# Nanobody substitutions against a cyclophilin-type domain

The target was the cyclophilin-type PPIase domain of peptidyl-prolyl cis-trans isomerase-like 2 from Emericella nidulans.

Target sequence: QKGYARISTTSGDINLELHTEYAPKAVWNFIKLAKKGYYKDVTFHRNIKGFMIQGGDPTGTGRGGESIWGKYFNDEFEGPLKHDSRGTLSMANKGKNTNSSQFFIAYRALPHLNLKHTIFGHVIDDPTPSSPTLNKLETHPVNPTTNRPTPDIRIVDVTI

Starting nanobody, numbered sequentially along the chain: QVQLQESGGGLVQAGGSLRLSCTTSGFIDYIDVLSWFRQAPGEEREFVGAILGFSGETYYADSVKGRFTISRDNAKNTFYLQMNSLKTEDTAVYYCAARVVFVTKQKPDEYWGQGTQVTVSS

The predicted pose of the binder on its target:
Amino acid sequence: QKGYARISTTSGDINLELHTEYAPKAVWNFIKLAKKGYYKDVTFHRNIKGFMIQGGDPTGTGRGGESIWGKYFNDEFEGPLKHDSRGTLSMANKGKNTNSSQFFIAYRALPHLNLKHTIFGHVIDDPTPSSPTLNKLETHPVNPTTNRPTPDIRIVDVTI
Amino acid sequence: QVQLQESGGGLVQAGGSLRLSCTTSGFIDYIDVLSWFRQAPGEEREFVGAILGFSGETYYADSVKGRFTISRDNAKNTFYLQMNSLKTEDTAVYYCAARVVFVTKQKPDEYWGQGTQVTVSS
């Protein structure tokens, strides 16, 4: 069963296919956090050209965020998914089995992250192309020391 | 972790050319920035230039623009500083540095080479 979401950002919309079959806990977490408004007005606190954009921490520091269960949850690596292309949606973490609320979207293939970060979705162009938004995000100015977008890029809302 | 080793330093006449090499090993897929810095005796360490690890874009300090060029050979895990039209003011110990980023932590790790001496005589 495929799930779908849209992240509306201050730089445009990102349409997502969620990989419910292969990462059910990560997908459920994302959907439930989105429905309760957890991601509303949350920044993408790190944006690294050619690598990825990271967000989903309501504190905006990169050190915060909680799962829908209020505790870390386990990695989901049983399926065939790999960080093999631009637009891979994956969980950020602090090591093995420390998933909470933070996620990233890859700007390129990142095979060194396979079996280290749970892939739970992918950027799609339906109903509208997401590539223009990804390109705007990737080229958005950042603080060169911290990679924090300047000005901030915010999630306006996440709709399921 | 990342290890860095500079080579190619030496003595050169003003107006001459020299190419420095920096060989990288370890977690090279995580390198966000590869940089050259230099430090003359009694001076603070000065940024010379950088190449972004993921995009390949290059940046240079104003004092070296047009004279220095950074390039990279990914097959050899080596990046270079080509120094042309050298001036006595370019005399310094040159260091390569790597900034390493992870999804798992906010603060980048920094790694430095041991340095290689460049001496430009008049």

All structures and binding changes here came from a computational model judging predicted interfaces, and none was measured.

## CDR1 and CDR3

The first step paired D32S in CDR1 with T104I in CDR3. Asp32 had grazed target Ile48 and Asn147, while Thr104 rested against target Lys94. With both engineered in, the target was predicted to find the nanobody a looser partner. Ser32 held no steady contact, and Ile104 packed against target Asn93. Neither substitution could be blamed alone, and the starting design remained the parent, the best design so far.

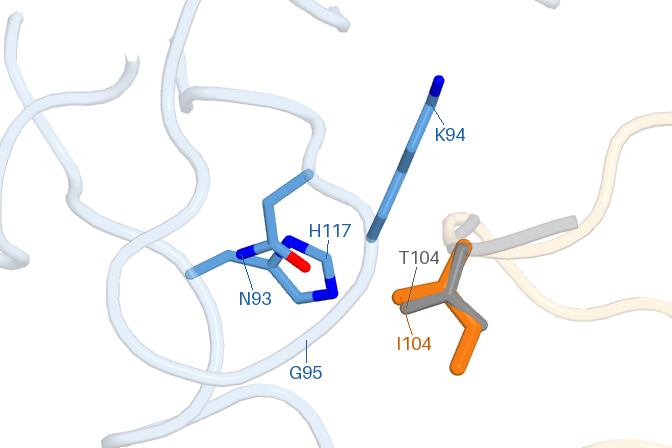
T104I beside target Asn93, Lys94 and His117, with the old side chain gray, the new one orange and target residues blue. In every panel, a dashed line is a polar contact in that particular model; the text follows the consensus of the predictions, so the two can differ.

Y30D replaced a CDR1 tyrosine that lay against target His112 and hydrogen-bonded to target Lys116. All told, the variant was modelled to bind more weakly than the parent. Asp30 hydrogen-bonded to His112 instead, possibly a poor exchange given the cost of drawing a short, charged side chain out of water.

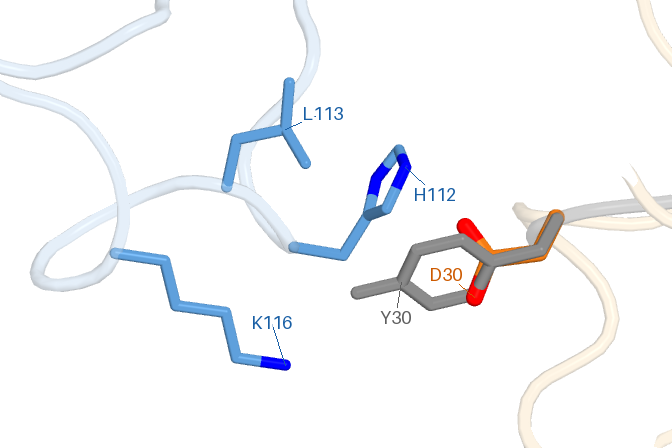
Y30D with target His112, Leu113 and Lys116.

K105R modified a CDR3 residue whose backbone hydrogen-bonded to target Arg46, and predicted affinity fell. Arg105 kept that bond. Binder Gln106 lost its hydrogen bond to target His45, but other contacts appeared elsewhere, leaving no clear explanation.

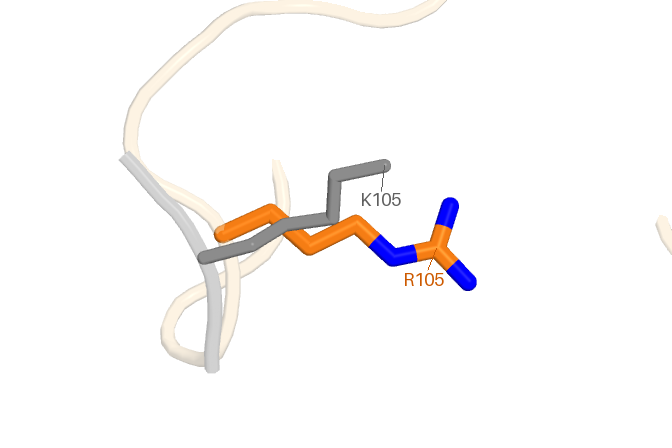
K105R, with no target residue near enough to be drawn.

T104V exchanged a hydroxyl for a methyl on the residue touching target Lys94. In this event, affinity was expected to decrease sharply. The variant could not be placed reliably on the target, so its contacts were unknown. Since valine and threonine have nearly the same shape, the result suggested that polarity mattered here.

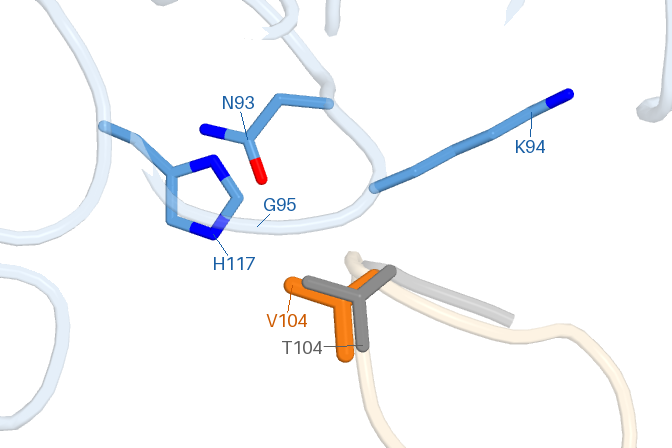
T104V with target Asn93, Lys94, Gly95 and His117.

## CDR2

Consider F54Y, which added a hydroxyl to a ring lying on target Ile48, Gly50 and Phe51. It tended to leave computed binding alone, and the parent was retained. Tyr54 kept Gly50 and Phe51 but traded Ile48 for packing and a backbone hydrogen bond with target Arg108. The gains and losses may have cancelled.

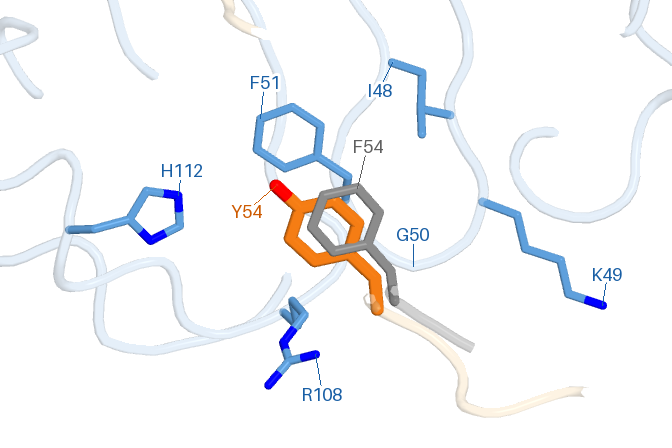
F54Y among target Ile48, Gly50, Phe51 and Arg108.

L52K replaced a leucine that had no steady contact with the target. With lysine engineered in, the nanobody was predicted to be a slightly tighter partner, and it became the parent. Lys52 only brushed target Asn147. A long side chain with a polar tip may have suited this polar edge better than leucine did.

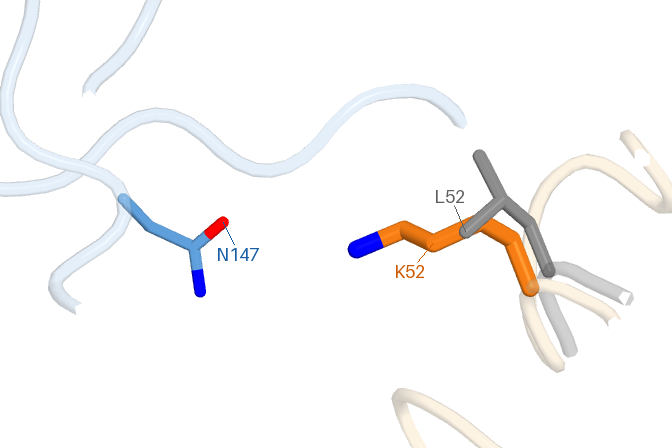
L52K near target Asn147.

## CDR3 from position 104 to 108

T104S and Q106S came together. In the parent, Thr104 touched target Lys94 and Gln106 hydrogen-bonded to target His45. All told, the double variant bound more strongly in the model and was carried forward. Ser104 stayed against Lys94, and Ser106 sat on target Gly62. Binder Arg99 gained packing and a hydrogen bond at target Thr145, while binder Val103 took over from Val101 on target Phe51. Smaller polar residues may have let the loop settle, though neither serine was tested alone.

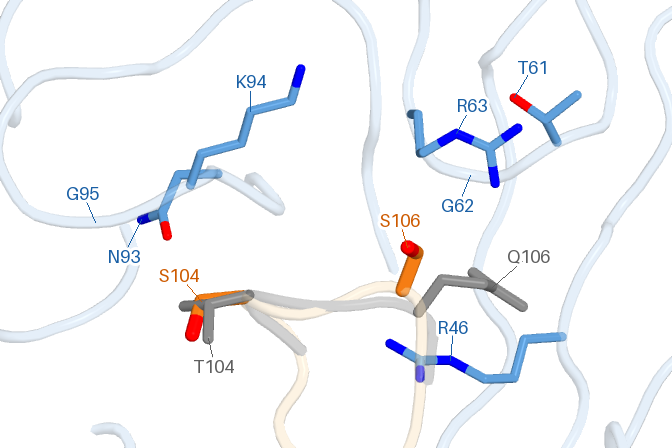
T104S and Q106S with target Arg46, Gly62, Asn93 and Lys94.

Through P108S the binder was modified at a proline with no lasting target contact. Predicted affinity held about steady, and the substitution was not kept. Ser108 grazed target Thr145, while binder Arg99 and Val103 lost hydrogen bonds to target Thr145 and Arg46, respectively. Those bonds apparently were not decisive.

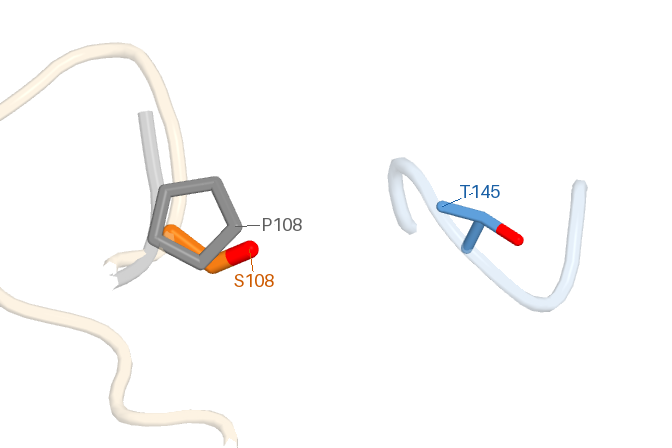
P108S near target Thr145.

## Around target Phe51 and His112

F54I removed the CDR2 ring from target Ile48, Gly50 and Phe51, at a residue whose backbone also bonded to target Arg108 in this parent. Affinity was expected to stay roughly put, and Phe54 was retained. Ile54 only skimmed target Lys49, Gly50 and Arg108, while binder Phe27 gained packing on target Lys116. Either that compensated, or the ring contributed less than its contacts implied.

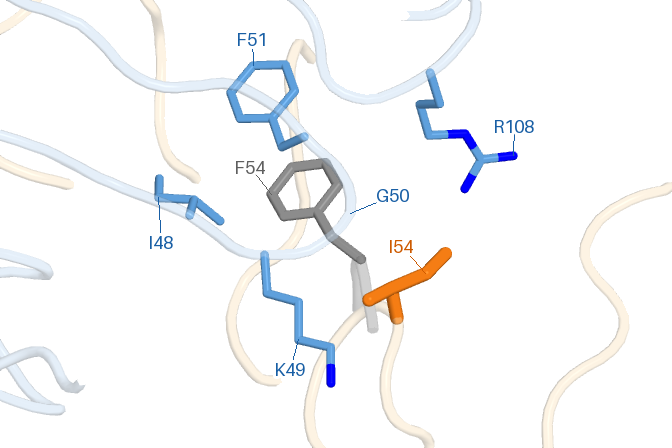
F54I with target Ile48, Lys49, Gly50, Phe51 and Arg108.

Consider D29T, at a CDR1 aspartate that leaned on target His112. It tended to worsen predicted binding. Thr29 hardly reached His112, and binder Val103 lost its backbone bond to target Arg46. A negative charge may have been useful near His112 and the target's positively charged Lys116.

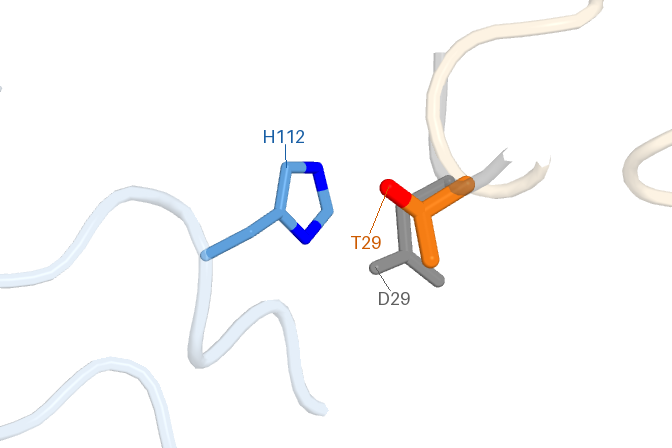
D29T beside target His112.

## CDR1 and the middle of CDR3

The next step combined Y30F with S106F. Tyr30 had contacted target His112 and Lys116, and Ser106 had rested on target Gly62. With both phenylalanines in place, the target was predicted to find the binder a looser partner. Phe30 moved to target Ile48 and Phe51, Phe106 spread over target Thr61, Gly62 and Arg63, and binder Arg99 let go of target Thr145. The new packing may have displaced the loops, but the two effects could not be separated.

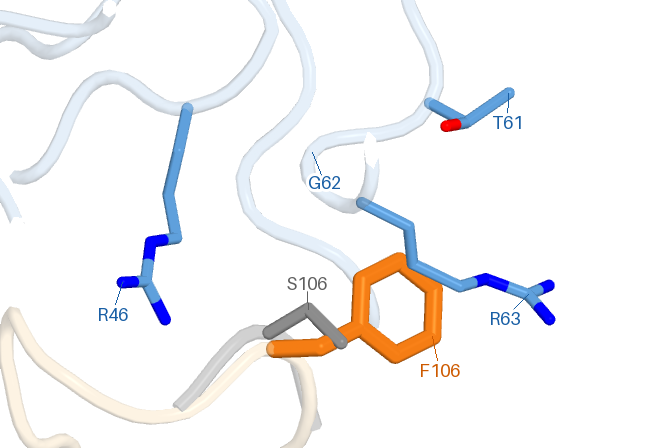
S106F with target Arg46, Thr61, Gly62 and Arg63.

S104Q lengthened the side chain lying against target Lys94. All told, the variant was modelled to bind much like the parent and was not adopted. Gln104 also reached target Asn93 and His117, while binder Val103 lost target Phe51. The position seemed to tolerate a larger residue that remained polar.

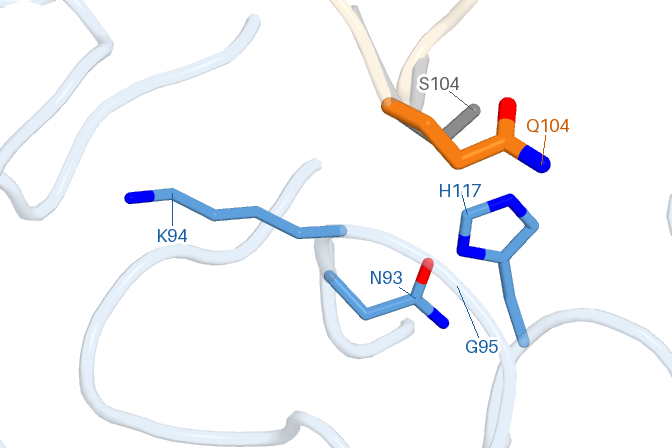
S104Q with target Asn93, Lys94, Gly95 and His117.

Y30E modified the tyrosine that packed against target His112 and hydrogen-bonded to target Lys116. Predicted affinity rose, and this variant became the parent. The contacts did not explain the gain: Glu30 made only glancing contact with His112, and binder Val103 lost its backbone bond to target Arg46. Glutamate's extra length might have kept its charge hydrated near this basic patch more easily than aspartate could, although Y30D was tested in an earlier parent.

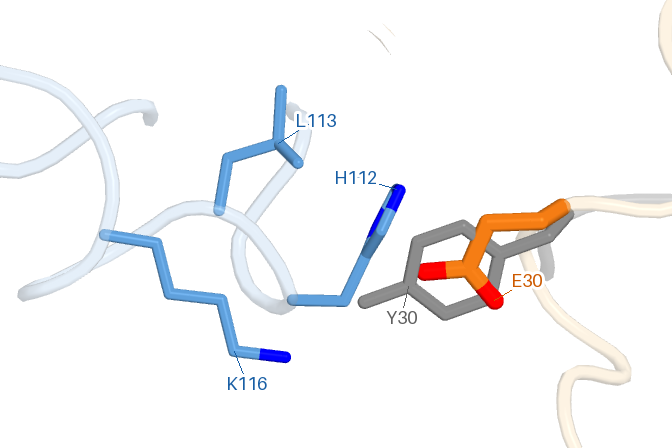
Y30E with target His112, Leu113 and Lys116.

F102Y and S106Y were introduced together. The backbone of Phe102 had bonded to target Arg46, and Ser106 had touched target Gly62. With this pair, affinity was expected to decrease. Tyr102 kept its bond, while Tyr106 packed against target His45, Gly62 and Arg63 and added a backbone bond to Arg46. Bulk at 106 was again a plausible cause, again confounded by a second substitution.

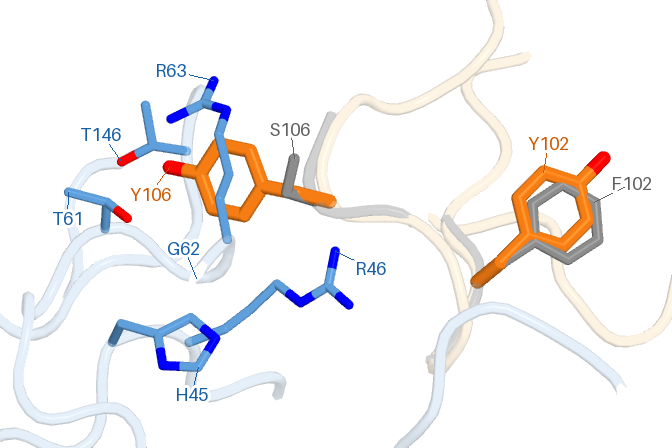
F102Y and S106Y with target His45, Arg46, Gly62, Arg63 and Thr146.

Consider D29A, which stripped the carboxylate from the residue against target His112. It tended to weaken computed binding. Ala29 still packed there, though binder Ser55 lost contact with target Lys49. Together with D29T, this suggested that the aspartate's charge mattered beyond simply touching the histidine.

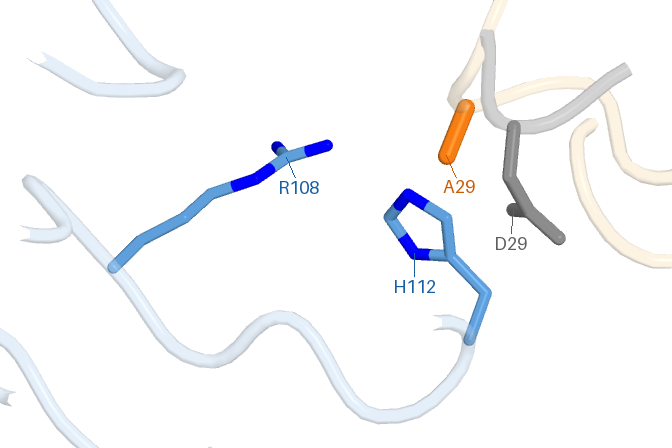
D29A with target Arg108 and His112.

## The Val103 pocket and the Asn147 edge

V103W enlarged a CDR3 valine nestled among target Phe51, Ala92, Phe104 and His117. With tryptophan engineered in, the nanobody was predicted to be a far looser partner. No trustworthy bound arrangement emerged. The largely hydrophobic pocket probably had no room for an indole on this loop.

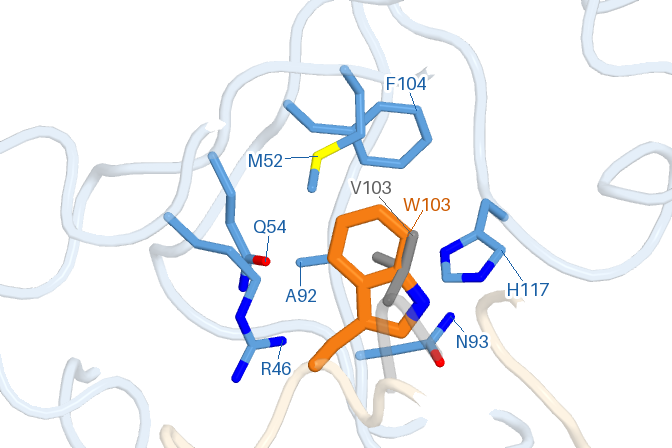
V103W among target Arg46, Met52, Ala92, Phe104 and His117.

K52T shortened the CDR2 lysine that brushed target Asn147. All told, the variant bound more weakly in the model. Thr52 made no stable contact, and new CDR3 contacts with target Arg46 and Gln54 evidently did not compensate. As with leucine, the missing feature may have been lysine's reach or charge.

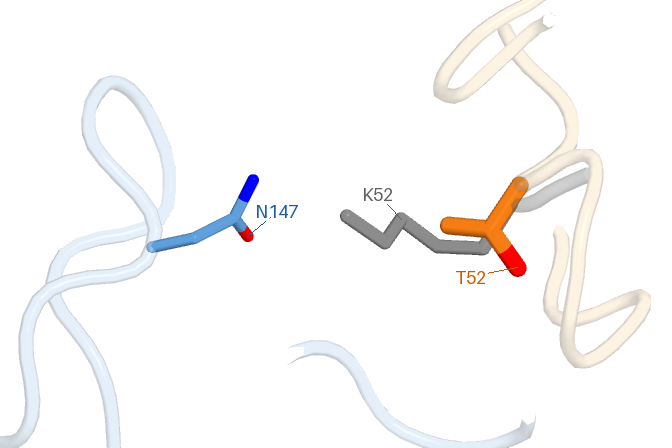
K52T near target Asn147.

V103Y and K105D modified both the valine in the pocket and the lysine whose backbone bonded to target Arg46. Predicted affinity fell steeply. Tyr103 lay outside the pocket on target Lys94 and Gly95, Asp105 only grazed target Arg46, Asn93 and Lys94, and binder Phe102 also lost its bond to Arg46. An oversized residue at 103 would fit the V103W result, but the charge reversal could have contributed too.

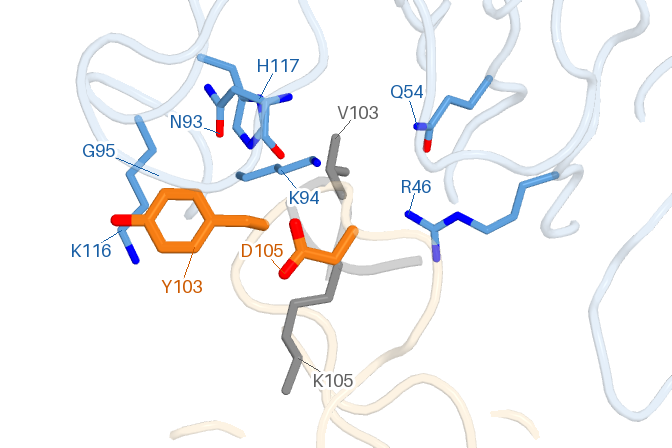
V103Y and K105D with target Arg46, Gln54, Asn93, Lys94 and Gly95.

## The whole interface

The best design carried Y30E, L52K, T104S and Q106S. It was predicted to bind far better than the starting nanobody, with moderate confidence in its modelled interface.

Final sequence: QVQLQESGGGLVQAGGSLRLSCTTSGFIDEIDVLSWFRQAPGEEREFVGAIKGFSGETYYADSVKGRFTISRDNAKNTFYLQMNSLKTEDTAVYYCAARVVFVSKSKPDEYWGQGTQVTVSS

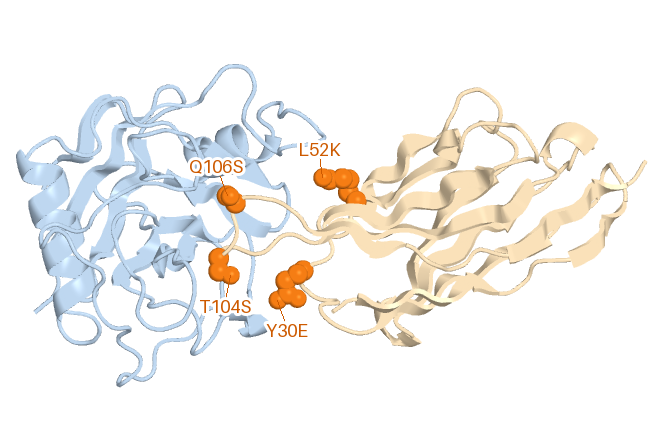
The final complex, with the target pale blue, the binder pale orange and the side chains that differ from the start as orange spheres.

The predictions favored a CDR3 that placed a compact hydrophobic residue, Val103, in the target pocket, with Val101 on target Ile48 and Phe51 and the backbones of Phe102 and Lys105 bonded to target Arg46. They preferred lysine over arginine at binder position 105, a polar residue at 104 and, less certainly, a small one at 106.

In CDR1 they favored the acidic pair Asp29 and Glu30 near target His112, while Asp32 hydrogen-bonded to target Asn147 in the final model. In CDR2, lysine did best at 52, and position 54 accepted phenylalanine, tyrosine or isoleucine.

The predictions argued against large aromatics at binder position 103 and probably 106, hydrophobic branched residues at 104, aspartate at 30 and loss of the charge at 29. Extra contacts alone were a poor guide to better predicted binding.